Scientist: The target is Immunity protein 26, from Rhizobiaceae.

Target sequence: MIRGRKQKPGDIVRIDIGNNRHFHAVALTHPLFAFLDEELEAEELVDNLRGRAVIFKLWVIDNAVKSGRWPVVGKLDPATVSALDGATFFRQDLISGKITACDTITNSESPLSFEEADRLECAAVWSPEHVEDRLRDHLDGIPNQWWASMRPRKPIL

Starting binder: MEIIILKLTKKEFKEFVKSLKKKGDDFKYEDLLKFAKGDGILLKDGTLIQFYKNDDDDTITVVIR

Colleague: Every structure and every change in binding here is predicted, not measured.

Scientist: In the first trial, does serine in place of the binder's Asp39 improve binding?

Colleague: No, predicted binding declines. Asp39, on the binder's second strand, lies against the target's Trp59, Arg91 and Ala123 and forms a salt bridge with that arginine. Serine is shorter and uncharged, so losing the bridge may be the cost, though its own placement is too uncertain to tell. The starting design remains the baseline, meaning the best design so far.

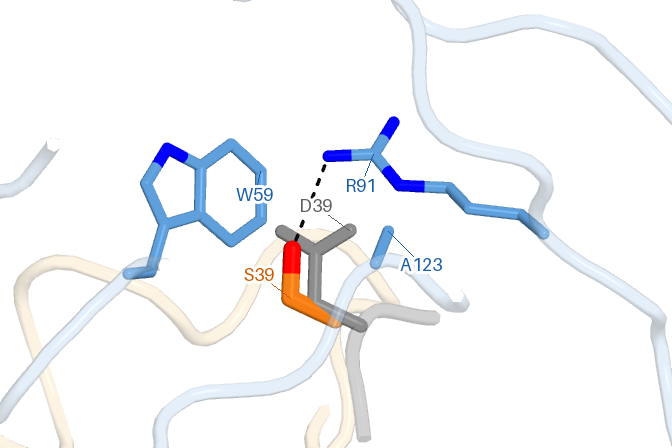
Serine in place of Asp39 near the target's Trp59, Arg91 and Ala123, with the old side chain gray, the new one orange and target residues blue. Here and below, any dashes link polar atoms that lie close in one sampled model; the text counts only contacts that most of the models share.

Scientist: Is the binder worse with proline in place of Asp26 and tyrosine in place of Phe27?

Colleague: No, it is predicted to bind better, and both swaps are kept. In this binder loop, Asp26 hydrogen-bonds to the target's Asn63, whereas proline rests against both Asn63 and Ile61. Tyrosine keeps phenylalanine's contacts with the target's Ile61 and Val125. Proline may help by adding nonpolar contact and stiffening the loop, but this trial cannot separate the swaps.

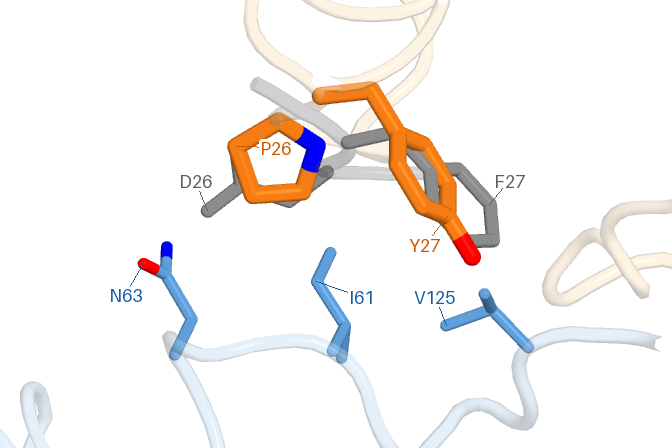
Proline in place of Asp26 and tyrosine in place of Phe27, with the target's Ile61, Asn63 and Val125.

Scientist: Does leucine in place of Ile41 reduce binding?

Colleague: Yes, it reduces predicted binding, so isoleucine stays. Either residue touches the target's Val125 from the second strand, but with leucine the binder's Tyr27 loses its contact with that valine. Isoleucine, branched nearer the backbone, may suit the strand and this cluster better.

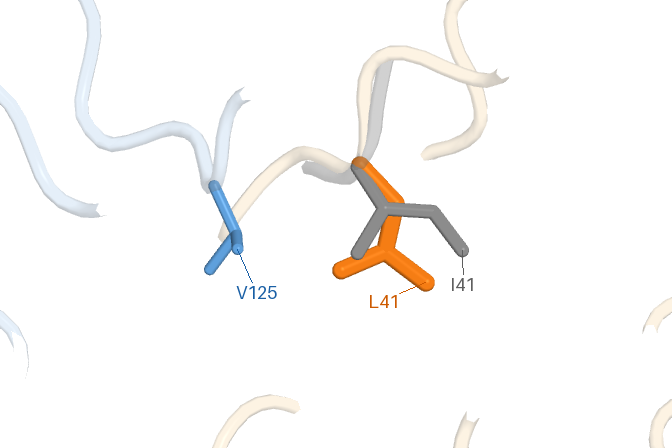
Leucine in place of Ile41, beside the target's Val125.

Scientist: How does threonine in place of Gly40 alter recognition of the target?

Colleague: Predicted recognition improves greatly, and the swap joins the baseline. This second-strand position keeps its backbone hydrogen bonds to the target's Ala123 and Val125 and now also nestles against Ala124. Threonine favors strands far more than flexible glycine does, so it plausibly steadies the pairing of binder and target strands.

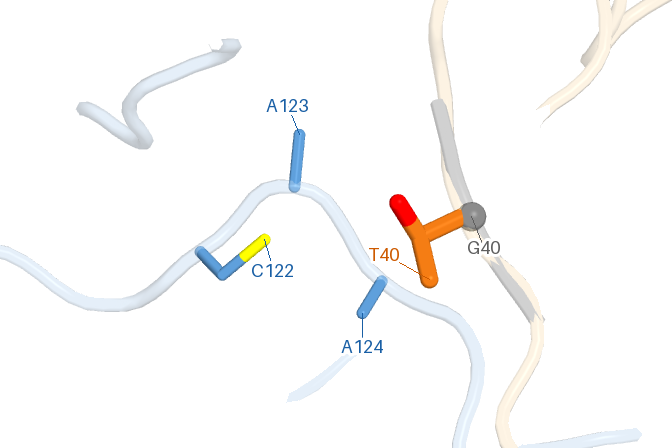
Threonine in place of Gly40, with the target's Cys122, Ala123 and Ala124.

Scientist: Compared with the baseline, does leucine in place of Ile3 improve binding?

Colleague: No, computed binding is on a par, and the swap is dropped. Ile3, in a binder loop, has no steady target contact. Leucine reaches the target's Leu94, as the binder's Gln50 now does too, but these added contacts bring no evident benefit.

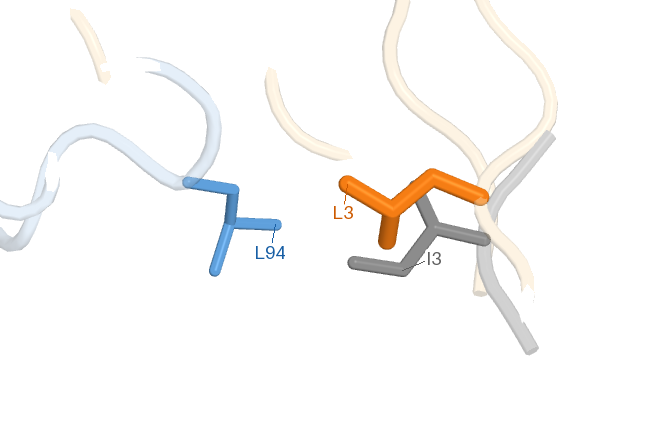
Leucine in place of Ile3, beside the target's Leu94.

Scientist: Is the binder worse with glutamate in place of Met1, threonine in place of Ile4 and glutamate in place of Asp31?

Colleague: No, it is expected to bind better, and all three carry forward. At the binder's tip, Glu1 turns simple contact with the target's Arg153 into a salt bridge. On its second helix, the longer Glu31 touches the target's Asp62 and hydrogen-bonds to its backbone, although the like charges remain close. Position 4, on the first strand, has no steady contact either way. Either glutamate could help, but no swap is isolated.

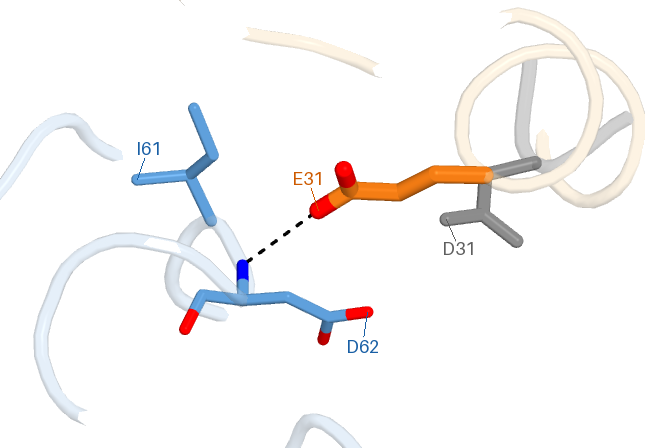
Glutamate in place of Asp31, with the target's Ile61 and Asp62.

Scientist: Does going back to aspartate in place of Pro26 reduce binding?

Colleague: Yes, modelled binding falls, so proline stays. Aspartate only grazes the target's Ile61 and Asn63, where the proline ring sits snugly. This trial isolates position 26 and supports the idea that proline's fit or rigidity matters.

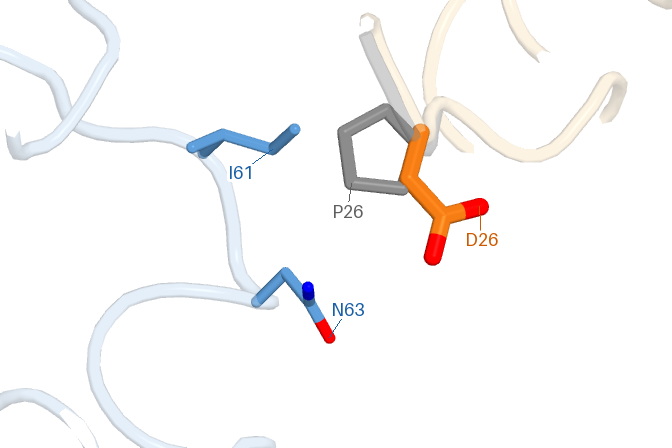
Aspartate in place of Pro26, with the target's Ile61 and Asn63.

Scientist: How do alanine in place of Leu43 and lysine in place of Gly46 alter recognition?

Colleague: Predicted recognition worsens greatly, and neither is kept. Position 43 only brushes the target's His130 either way. Lysine, on the third strand, hydrogen-bonds to the target's Gln145 and leans on Trp146, which glycine hardly reaches. However, the binder's Ile41 loses contact with the target's Val125, and its Leu42 loses a backbone hydrogen bond to that valine and contact with neighboring Trp126. Disturbed strand pairing may outweigh the gains, and either swap could be responsible.

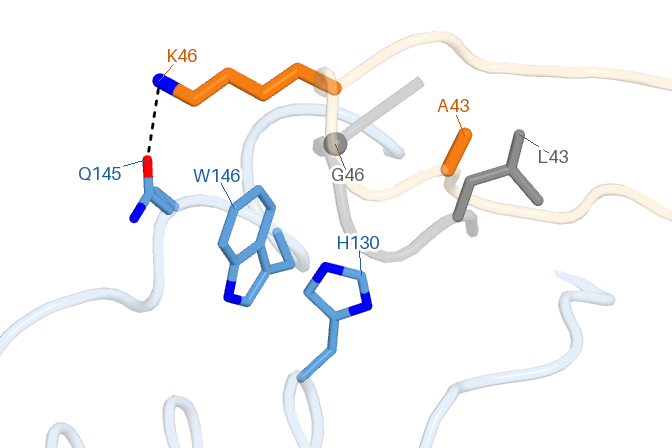
Alanine in place of Leu43 and lysine in place of Gly46, with the target's His130, Gln145 and Trp146.

Scientist: Does arginine in place of Gln50 improve on the baseline?

Colleague: No, predicted binding declines sharply, so glutamine stays. Both residues, on the third strand, hydrogen-bond to the backbone of the target's Gln92 and touch Leu94, which leaves the drop unexplained locally. Elsewhere, the binder's Lys37 and Leu48 lose contact with the target's Arg91 and Ser149, respectively. Arginine's bulk or charge may be hard to accommodate.

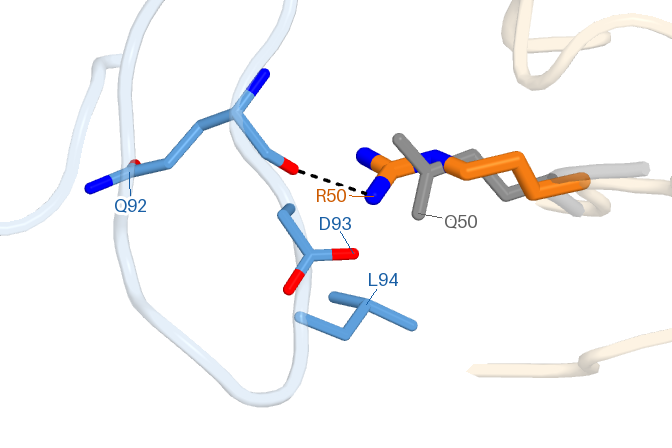
Arginine in place of Gln50, with the target's Gln92, Asp93 and Leu94.

Scientist: Is the binder worse with glutamate in place of Ser19, tyrosine in place of Lys34 and alanine in place of Thr40?

Colleague: Yes, it is predicted to bind far worse, and the baseline stands. Position 19, on the first helix, has no steady target contact. On the second helix, tyrosine removes a like charge near the target's Lys6 and skims Asn107. Alanine keeps threonine's backbone bonds and its contact with the target's Ala124. Its weaker preference for strands might matter, but the contacts identify no culprit.

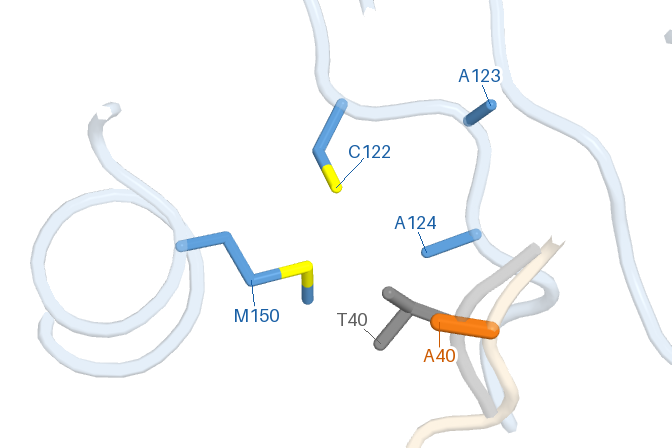
Alanine in place of Thr40, with the target's Cys122, Ala123, Ala124 and Met150.

Scientist: Does leucine in place of Lys44 reduce binding?

Colleague: No, computed binding holds, though the swap is not adopted. This loop position loses its salt bridge to the target's Glu129 but still touches it and keeps a backbone hydrogen bond to His130. The bridge may be dispensable, or offset by new hydrogen bonds, such as one from the binder's Tyr52 to the target's Asp93.

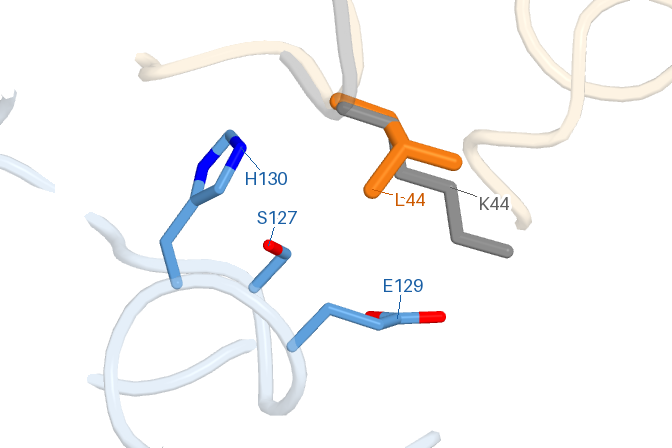
Leucine in place of Lys44, with the target's Ser127, Glu129 and His130.

Scientist: How does histidine in place of Phe35 alter recognition?

Colleague: Predicted recognition improves, and histidine enters the baseline. From the second helix, phenylalanine touches the target's Pro31, Trp59 and Val125, while histidine keeps only the latter two. A smaller, more polar ring may suit this spot, but the contacts do not explain the gain.

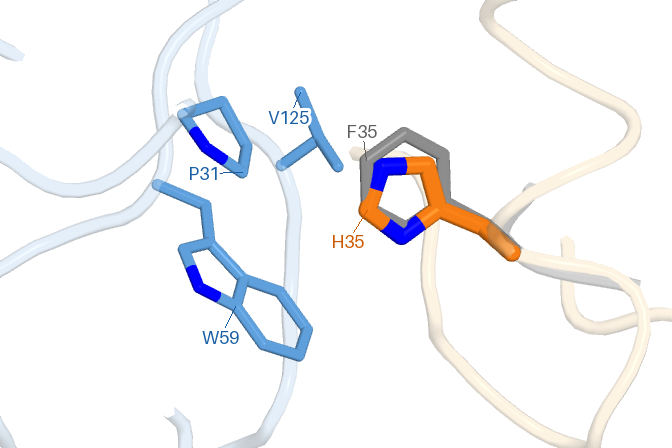
Histidine in place of Phe35, with the target's Pro31, Trp59 and Val125.

Scientist: On this new baseline, does leucine in place of Ile3 improve binding?

Colleague: No, predicted binding is again on a par, so isoleucine stays. It only grazes the target's Arg153, whereas leucine settles against Leu94 and Ile95. Other contacts come and go, perhaps cancelling any benefit.

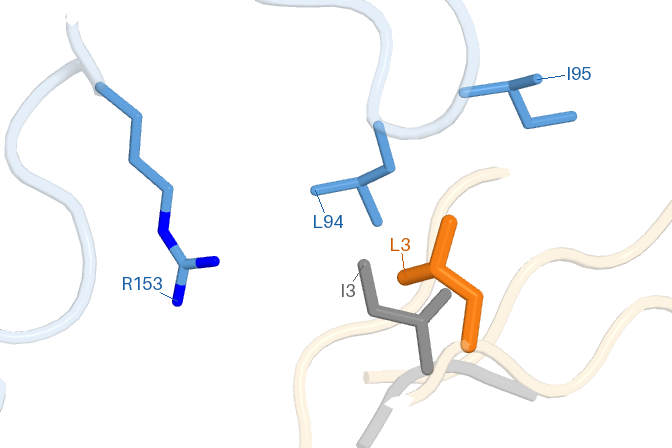
Leucine in place of Ile3, with the target's Leu94, Ile95 and Arg153.

Scientist: Is the binder worse with phenylalanine in place of Leu43?

Colleague: Yes, it is modelled to bind worse, and leucine is retained. The backbone hydrogen bond from this second-strand position to the target's His130 gives way to a glancing contact, and the binder's Arg65 loses its bond to the backbone of the target's Ser149. The larger ring may shift how the binder sits.

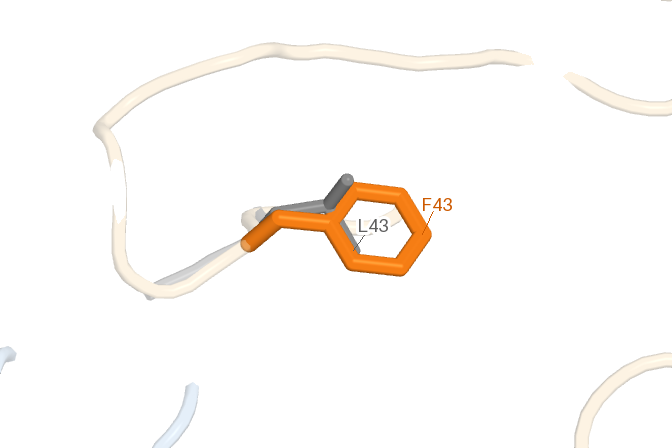
Phenylalanine in place of the binder's Leu43.

Scientist: Do phenylalanine in place of Tyr27, aspartate in place of Glu31 and alanine in place of Thr40 reduce binding?

Colleague: Yes, they reduce predicted binding, and none is kept. Binder positions 27 and 40 keep their contacts, but the shorter Asp31 loses its hydrogen bond and close fit with the target's Asp62 while remaining near its negative charge. That could contribute, as could alanine in the strand, but the effects cannot be separated.

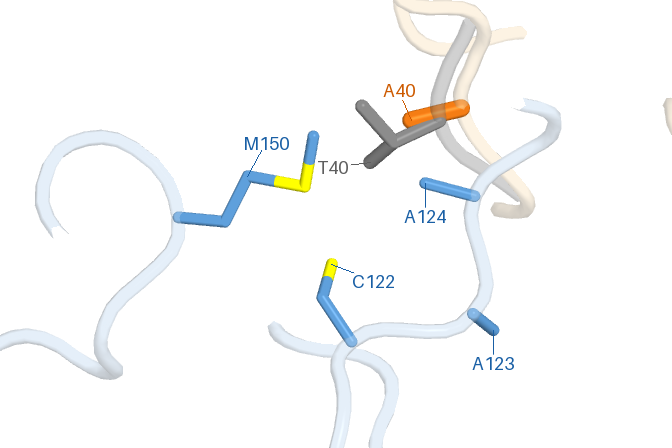
Alanine in place of Thr40, near the target's Cys122, Ala123, Ala124 and Met150.

Scientist: With the binder's His35 now present, how does leucine in place of Lys44 alter recognition?

Colleague: Predicted recognition is essentially unchanged, so lysine stays. Leucine again gives up the salt bridge, but rests against the target's Glu129 and His130 and preserves the backbone hydrogen bond. A positive charge seems optional here.

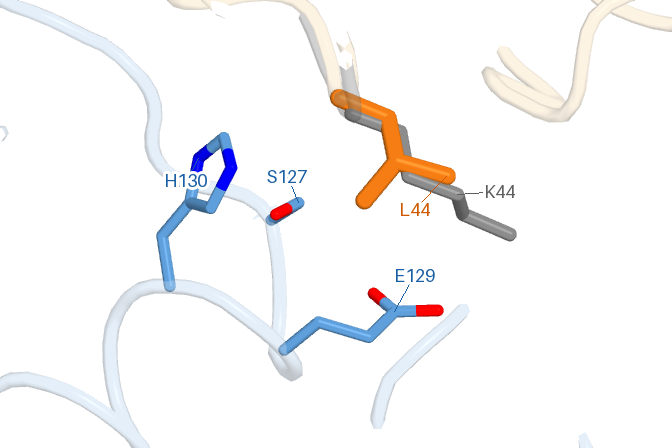
Leucine in place of Lys44, near the target's Ser127, Glu129 and His130.

Scientist: Which design is best overall?

Colleague: This one, predicted to bind far better than the start: EEITILKLTKKEFKEFVKSLKKKGDPYKYEELLKHAKGDTILLKDGTLIQFYKNDDDDTITVVIR

It carries Glu1, Thr4, Pro26, Tyr27, Glu31, His35 and Thr40, and its interface is modelled with confidence.

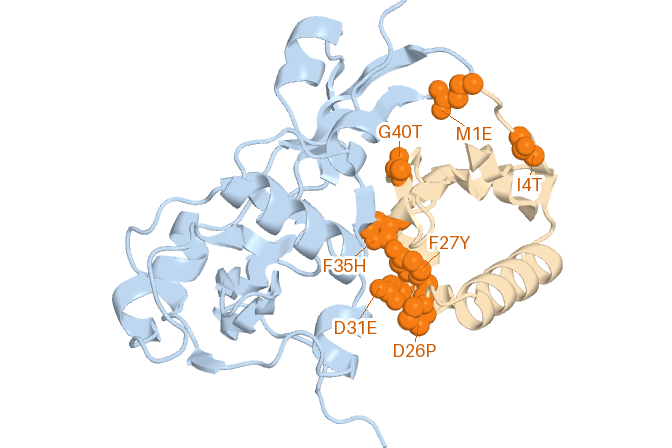
The whole final complex, with the target pale blue, the binder pale orange and side chains that differ from the start as orange spheres.

Scientist: What does this target want from a binder?

Colleague: The predictions favor a binder strand paired with the target's Ala123 to Val125, with threonine at binder position 40 and isoleucine at 41. On either side, the binder's Asp39 supplies an acid for the target's Arg91, and its Leu42 offers a nonpolar side chain to the target's Trp126, His130 and Trp146.

They also favor proline at binder position 26, against the target's Ile61, and histidine at 35, against the target's Trp59 and Val125. The binder's Tyr27, Glu1 and Glu31 look useful, but are supported only in combination with other swaps. Binder positions 3 and 44 tolerate leucine without gain.

The predictions argue against serine at binder position 39, leucine at 41, phenylalanine at 43, arginine at 50, and alanine at 43 combined with lysine at 46. Extra contacts seem a poor trade when the strand pairing suffers.